A binder for this site on the HTH marR-type domain-containing protein from Actinomycetes faced a mixed chemical problem: exposed aromatic and aliphatic side chains lay among both carboxylates and arginines. An antibody Fv had to cover the nonpolar surface while accommodating charges of either sign.

Target sequence: MSHPRKNLDTLIHSPVRFSLMAALQNLEDVDFRFLAELLEVSDSTLSQSLTALSDAGLITIRKEPAGRRVRTWVGLTTEGKDAFARHLATLRAILDAGQETTPSAEPPERTTP

Starting Fv: VH: QVQLQESGPGLVKPSETLSLTCTVSGFSISWPVWHWVRQAPGKGLEWLGVILLNGRPVYNTPFTSRLTISVDTSKNQFSLKLSSVTAADTAVYYCARDKNGYLDHWGQGTLVTVSS VL: EIVLTQSPDFQSVTPKEKVTITCRASQSVDDDLHWYQQKPDQSPKLLIKHASTLESGIPSRFSGSGSGTDFTLTINSLEAEDAATYYCQQSDPFKITFGQGTKLEIK

Backbone model:
Amino acid sequence: MSHPRKNLDTLIHSPVRFSLMAALQNLEDVDFRFLAELLEVSDSTLSQSLTALSDAGLITIRKEPAGRRVRTWVGLTTEGKDAFARHLATLRAILDAGQETTPSAEPPERTTP
Amino acid sequence: QVQLQESGPGLVKPSETLSLTCTVSGFSISWPVWHWVRQAPGKGLEWLGVILLNGRPVYNTPFTSRLTISVDTSKNQFSLKLSSVTAADTAVYYCARDKNGYLDHWGQGTLVTVSS
Amino acid sequence: EIVLTQSPDFQSVTPKEKVTITCRASQSVDDDLHWYQQKPDQSPKLLIKHASTLESGIPSRFSGSGSGTDFTLTINSLEAEDAATYYCQQSDPFKITFGQGTKLEIK
Repeated sequence: MSHPRKNLDTLIHSPVRFSLMAALQNLEDVDFRFLAELLEVSDSTLSQSLTALSDAGLITIRKEPAGRRVRTWVGLTTEGKDAFARHLATLRAILDAGQETTPSAEPPERTTP
Repeated sequence: QVQLQESGPGLVKPSETLSLTCTVSGFSISWPVWHWVRQAPGKGLEWLGVILLNGRPVYNTPFTSRLTISVDTSKNQFSLKLSSVTAADTAVYYCARDKNGYLDHWGQGTLVTVSS
Repeated sequence: EIVLTQSPDFQSVTPKEKVTITCRASQSVDDDLHWYQQKPDQSPKLLIKHASTLESGIPSRFSGSGSGTDFTLTINSLEAEDAATYYCQQSDPFKITFGQGTKLEIK
């Protein structure tokens, strides 16, 4: 069994991209302006992160007229949902691997088989 | 199903602090965005303020000096405190979830009467 | 601050008729304008989001139109259950304001 960190998605495992994927998982389709303000990132940082995720097929970007402006909707693809779920499972596995204890100096009664 | 429920005292004395809690079920309060709105009897809807993901509140200007909105993620709740109340603060108080700018889920509302 | 002015303040209408309610914003809000229905002693209920998108579960007799500063809520073939107060709301994106409301009565 290899160490679970080897399964981390390096595209998703960044502060902005992870937060972005988490927001889309919980909020469904989200408007660009709403998302930028929510995550407290600049438009350019958000745009770069969305491009990276879209190029990898993890998100959809859909543009619609909104008066004189264009409204940009962002959502997860099926692949994006699956990739994020696997990334979370990998984080959980890393945490569980770190929970193993060394034998104590005073032996408590062990209840494990 | 996302559900919101307001709770708190229905009667508050003038000059005291009105305190309400919104309990959220079916969705994590850690994810945004959560508003307080009130409605005086026979009047229209009045926005009070909002609390965001990072616990940062934004208040409607008239309430900036009297209003505090806070979140308790361990209880899946957010709260409102309005200090120095008068009869003008008598209203039904609603909590609501914001999704992309619109309020898609509302609590049932709780009437708070300020009796002088 | 963006001010929303609804028209009319109240209207008495006959069932089966077409009803039009307007909302005018003091400055452009693009399509960030939403409509709510509130029946007596009930919470507001979302009808229309982003000017023209009907919320799931809302009857198709409701529709919304407009962008910028001028918006319209239309009820085609009014039903008795539509007697309520209607509000428009703008968003920017977390600061919101409501119109003053339009009360519809049957009879």

All structures and binding outcomes described here came from a predictive model, not from measurement. Binder residues carry the prefix H: (heavy chain) or L: (light chain), and target residues have none. Numbering is sequential along each chain. Each trial was compared with the parent sequence, the best design up to that point.

Trial 1, L:D30N/L:D32L, was predicted to destabilize the complex severely. In CDR-L1 of the parent, L:D30 formed a salt bridge with R69, and L:D32 paired with R33 and R71. The variant could not be placed reliably on the target, so its contacts were unknown. Removing negative charge opposite these arginines was a plausible cause, although the two substitutions could not be separated. Neither was kept.

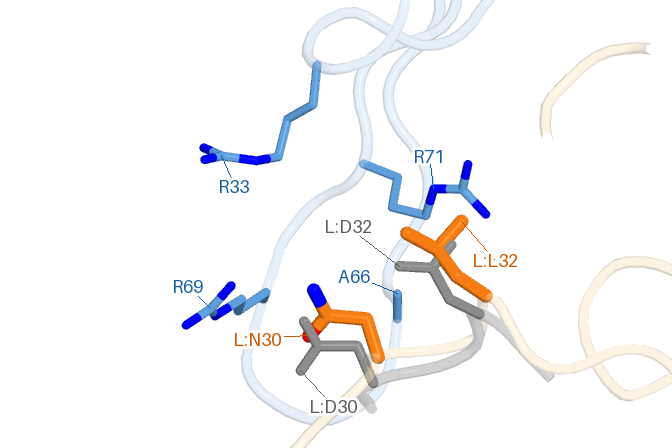
L:D30N/L:D32L near R33, A66, R69 and R71, with old side chains in gray, new ones in orange and target residues in blue. In every panel, a dashed line is a polar contact in that particular model; the description keeps to bonds found in a majority of the models.

Trial 2, H:D98N, gave a predicted gain. This CDR-H3 aspartate had rested against F34, which the asparagine only grazed. H:W31 also lost contact with A22 and A23, and H:L53 with L38, so packing did not explain the result. Because asparagine is close to aspartate in size but neutral, it may have eased repulsion from the acidic target residues around F34. H:D98N entered the parent sequence.

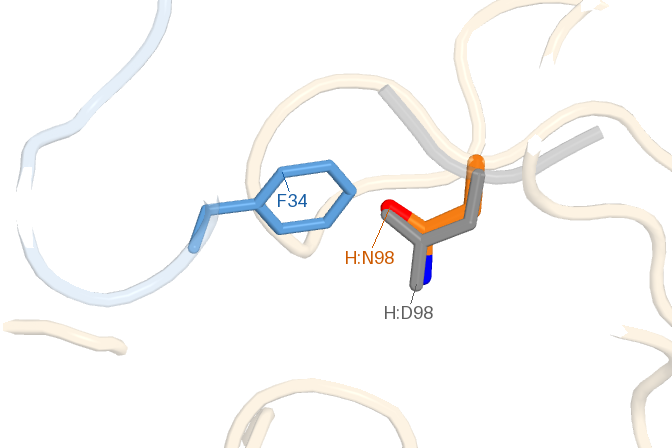
H:D98N beside target residue F34.

In trial 3, H:K99L/H:G101Y was predicted to stabilize the complex. The CDR-H3 lysine gave up a salt bridge with E28, and the leucine lay against L27 and F34 instead. Where glycine had scarcely reached F34, H:Y101 packed against R33 and F34 and hydrogen-bonded to their backbone. Elsewhere, H:F27 met N26 and L27 and H:W31 regained A22, while H:V33 lost F34, L:D31 lost A66 and L:F94 lost L38. Better burial of F34, together with the backbone bonding, probably outweighed the lost ion pair. Both substitutions were carried forward.

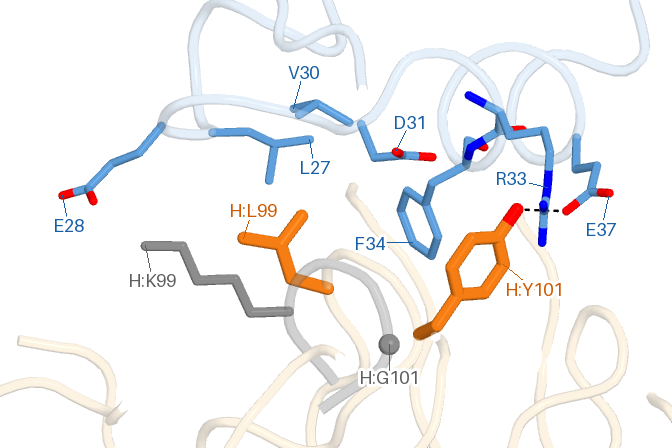
H:K99L/H:G101Y with target residues L27, E28, V30, D31, R33, F34 and E37.

Trial 4 combined H:Y101Q/L:D32W/L:H50Y and produced a large predicted loss. H:Q101 still touched F34 and hydrogen-bonded to E37, but lacked the tyrosine's hold on the backbone. L:W32 lay against target D31 and R33 in place of the salt bridges to R33 and R71. In CDR-L2, L:Y50 preserved the histidine's contacts with R71 and W73. The missing polar interactions seemed the likeliest cause, and a new salt bridge from L:D30 to R69 did not compensate. The parent sequence was retained.

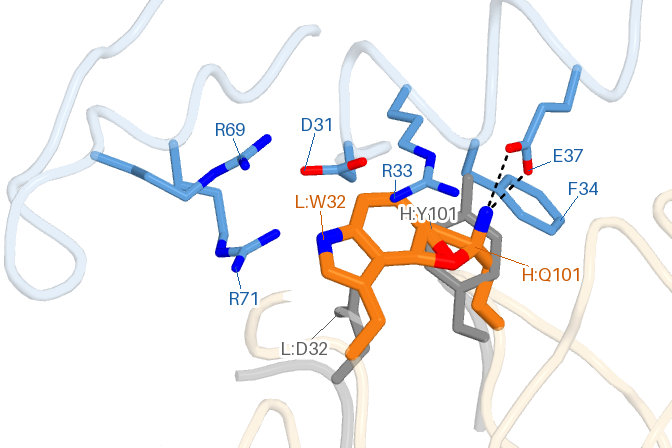
H:Y101Q and L:D32W with target residues D31, R33, F34, E37, R69 and R71.

Trial 5, H:V33L/L:K95R, was predicted to be roughly neutral. In CDR-H1, valine had only brushed L38, whereas the longer leucine reached both F34 and L38. Neither lysine nor arginine at L:95, in CDR-L3, made a persistent contact with the target. The extra hydrophobic contact brought no evident advantage in this pairing, and the substitutions were set aside.

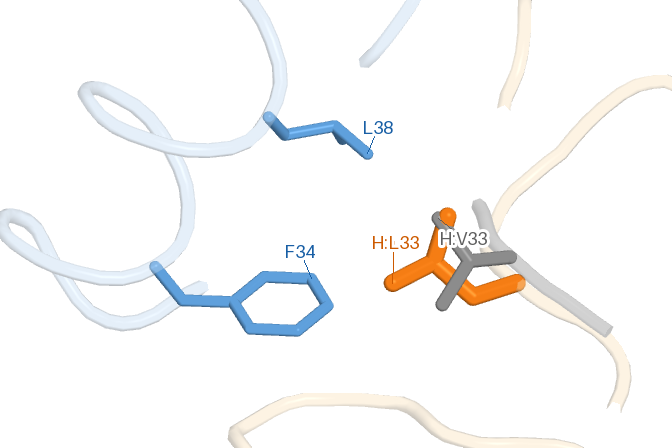
H:V33L beside target residues F34 and L38.

For trial 6, L:D30Y/L:D32E/L:F94L was predicted to be deleterious. L:D30 had been only marginally in contact with R33, and its replacement leaned on R69. L:E32 kept the salt bridge to R71 but not to R33, suggesting that the reach of the carboxylate mattered as well as its charge. In CDR-L3, L:L94 merely skimmed F34 and E37, which the phenylalanine had covered. H:V33 regained contact with F34, but the losses apparently weighed more. The variant was dropped.

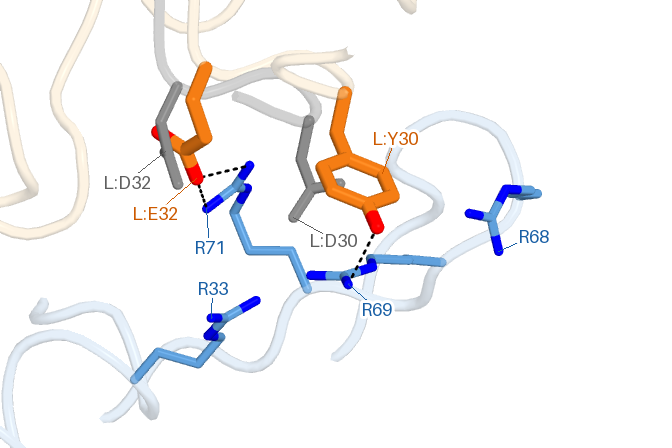
L:D30Y and L:D32E with target residues R33, R68, R69 and R71.

Trial 7, H:S28G/H:N98D/L:F94V, was predicted to be strongly deleterious. Position H:28 in CDR-H1 had no lasting target contact with either residue. The restored H:D98 packed against F34 again, while L:V94 lost the phenylalanine's contacts with F34 and E37. H:N54 gained contact with E40, and L:D31 exchanged a salt bridge with R69 for packing against A66. Both the returning negative charge and the loss of the aromatic ring may have contributed. The parent sequence stood.

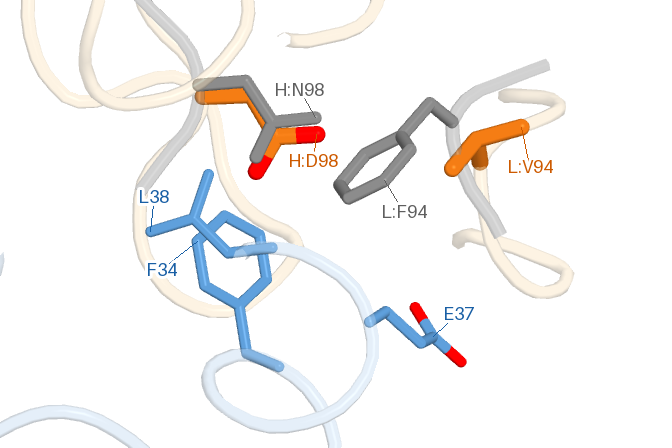
L:F94V and H:N98D with target residues F34, E37 and L38.

Trial 8 introduced H:N54D/H:N98D/H:Y101G, with a large predicted loss. In the parent, H:N54 of CDR-H2 lay at the edge of E40, H:N98 grazed F34, and H:Y101 held R33 and F34. No dependable binding arrangement emerged for the variant. Adding carboxylates near an acidic surface while removing the tyrosine could account for this, but there were no new contacts to check it against. None of the substitutions was kept.

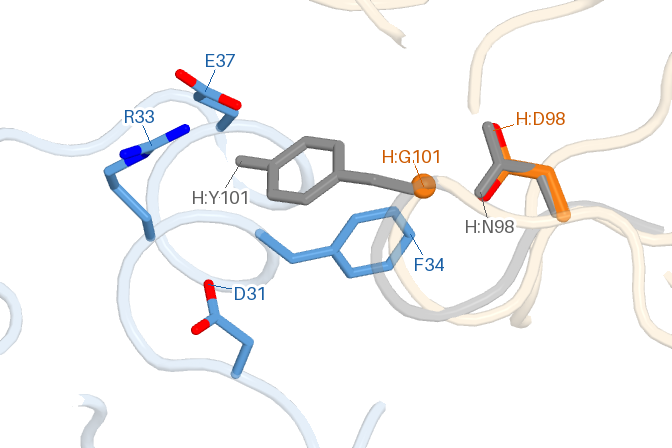
H:Y101G and H:N98D, with the variant laid onto the parent's pose near target residues D31, R33, F34 and E37.

Trial 9, H:W31N/H:V33L/L:P93G, was predicted to be beneficial. The CDR-H1 tryptophan had spread over A22, A23, L38 and L39, whereas asparagine touched only A23. H:L33 again reached F34 and L38, and L:G93 in CDR-L3 largely gave up the proline's contact with E37. L:F94 recovered L38, while H:L99 lost L27. Since H:V33L had brought no gain in trial 5, the benefit may have required a smaller neighbor at H:31 or a more flexible CDR-L3. No single substitution could be credited, and all three joined the parent sequence.

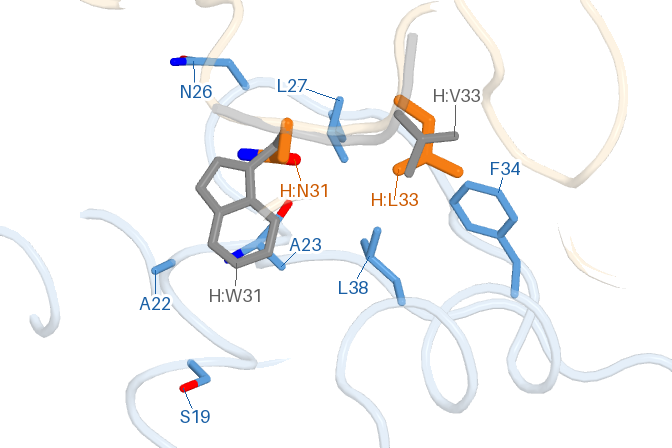
H:W31N and H:V33L with target residues S19, A22, A23, N26, L27, F34 and L38.

In trial 10, H:L33I/H:N98D/H:Y101G was predicted to destabilize the complex greatly. The Fv adopted a different pose, with H:I33 against K63 and V70 instead of F34 and L38. Neither H:D98 nor H:G101 held a stable contact, so the tyrosine's interactions, which by now included a hydrogen bond to E37, were gone. The isoleucine's new partners probably reflected the displaced Fv more than any preference of that side chain. The variant was discarded.

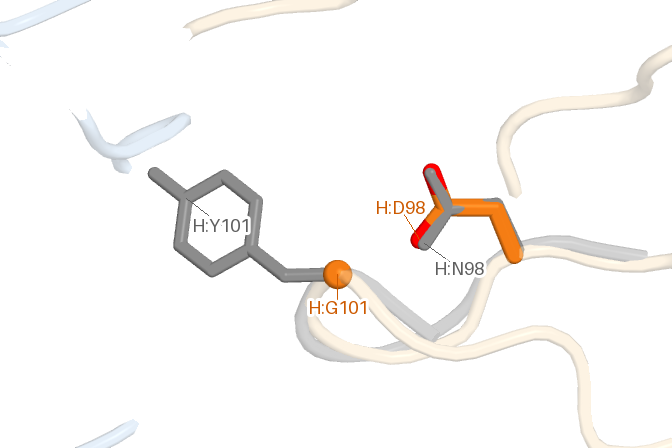
H:Y101G and H:N98D, with the parent laid onto the new pose and no target residue close enough to be drawn.

Trial 11 tested H:Y101G alone and gave a large predicted loss. Glycine kept only a glancing contact with F34, losing the packing and backbone hydrogen bonds at R33 and F34 as well as the bond to E37. A new salt bridge between L:D30 and R33 did not make up for it. This trial isolated the tyrosine as a major contributor, presumably because it supplied both a broad ring and hydrogen bonding. H:Y101 stayed.

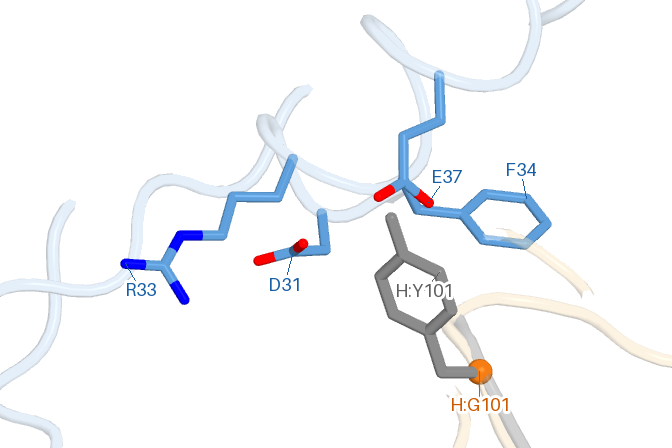
H:Y101G with target residues D31, R33, F34 and E37.

Trial 12, H:F27V/H:L33F/H:L53I, was predicted to destabilize the complex. In CDR-H1, H:V27 no longer reached N26 and L27, on which the phenylalanine had rested. H:F33 retained F34 and L38, and H:I53 in CDR-H2 retained L38, but H:N31 lost A23 and L:F94 lost L38. Shortening H:27 was the most visible defect, though a bulkier H:33 might also have disturbed its neighbors. The parent sequence was unchanged.

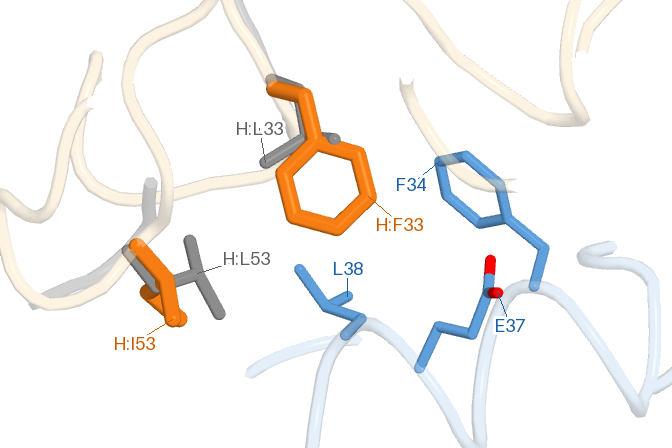
H:L33F and H:L53I with target residues F34, E37 and L38.

Trial 13 paired H:Y101G/L:D32N and was predicted to be highly deleterious. Glycine again left F34 almost untouched. L:N32, similar in shape to aspartate but uncharged, lost the salt bridges to R33 and R71 and only brushed the latter. H:N31 also slipped off A23. Removing the tyrosine had already caused a large loss on its own, so the added cost of L:D32N remained uncertain. Neither substitution was retained.

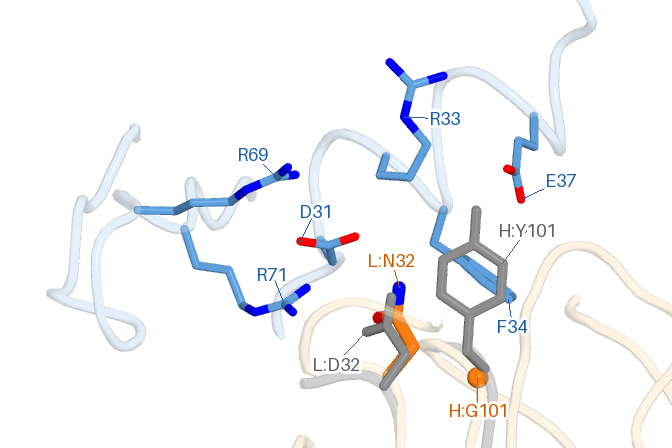
H:Y101G/L:D32N with target residues D31, R33, F34, E37, R69 and R71.

With H:N31F/H:Y101G, trial 14 showed a large predicted loss. H:F31 covered A22 as well as A23, but H:G101 again lacked the tyrosine's interactions with R33, F34 and E37. L:F94 lost F34, and L:D30 gained a salt bridge to R33. Extra packing by CDR-H1 apparently could not replace the tyrosine, and the parent sequence was kept.

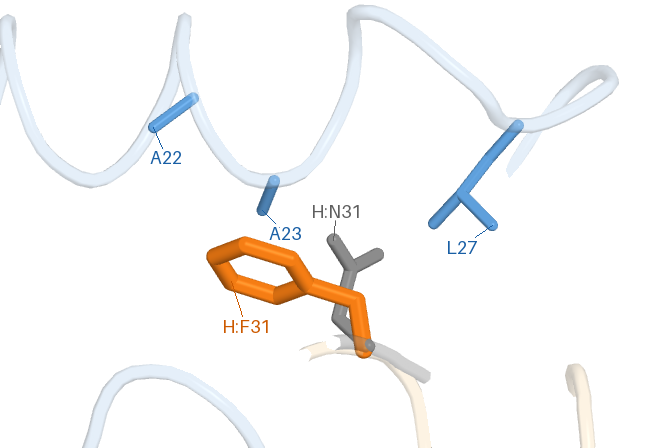
H:N31F with target residues A22, A23 and L27.

Trial 15, H:F27I/H:N98D, was predicted to destabilize the complex markedly. Isoleucine made only faint contact with N26 and L27, where the phenylalanine had packed. Position H:98 grazed F34 with either residue, so any penalty there was more likely electrostatic than steric. That reading agreed with trial 2, but the shares of the two substitutions could not be resolved. Both were rejected.

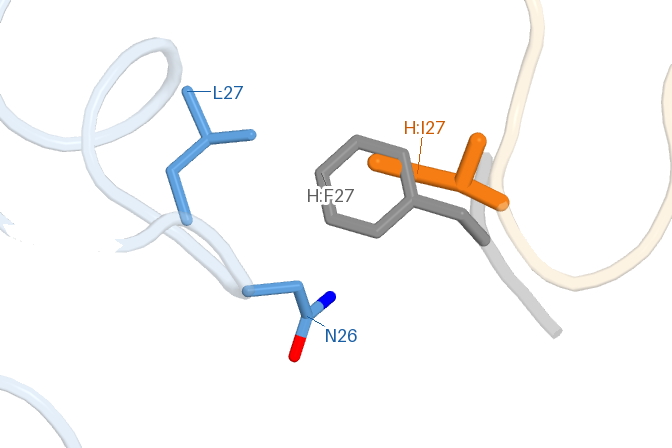
H:F27I beside target residues N26 and L27.

The best design overall was the one from trial 9, carrying H:W31N/H:V33L/H:D98N/H:K99L/H:G101Y/L:P93G. It represented a large predicted gain over the starting Fv, and its interface was modelled with confidence.

Final Fv: VH: QVQLQESGPGLVKPSETLSLTCTVSGFSISNPLWHWVRQAPGKGLEWLGVILLNGRPVYNTPFTSRLTISVDTSKNQFSLKLSSVTAADTAVYYCARNLNYYLDHWGQGTLVTVSS VL: EIVLTQSPDFQSVTPKEKVTITCRASQSVDDDLHWYQQKPDQSPKLLIKHASTLESGIPSRFSGSGSGTDFTLTINSLEAEDAATYYCQQSDGFKITFGQGTKLEIK

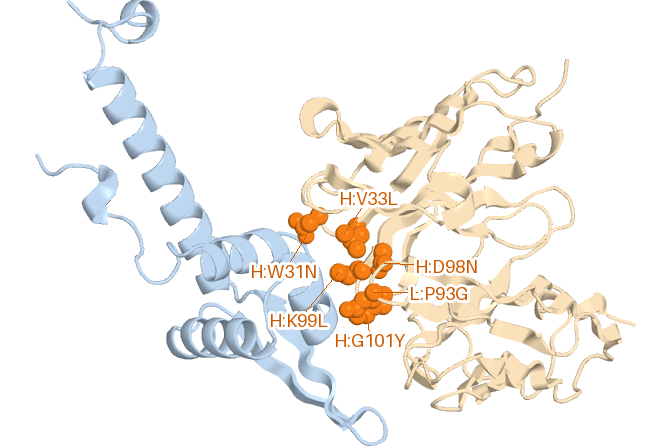
The whole final complex, with the target in pale blue, the binder in pale orange and side chains that differ from the start as orange spheres.

The predictions favored a binder that enclosed the helical patch at F34 and L38 with nonpolar side chains and met the nearby arginines with carboxylates. The best-supported choices were tyrosine at H:101, engaging R33, F34 and E37, and neutral asparagine at H:98. Leucines at H:33 and H:53, proline at H:32 and phenylalanine at L:94 completed the cover of that patch. H:L99 lay against V30, H:N100 bonded to the backbone of D29 and D31, and L:H50 rested on R71 and W73, while a small residue sufficed at H:31.

Evidence from combined substitutions also favored phenylalanine at H:27, against N26 and L27, and aspartate at L:32, bridging R33 and R71 alongside the pairing of L:D31 with R71. The predictions argued against removing the H:101 tyrosine or placing a negative charge at H:98. Less directly, they disfavored neutralizing or lengthening L:D32 and exchanging the aromatic rings at H:27 and L:94 for smaller aliphatic side chains.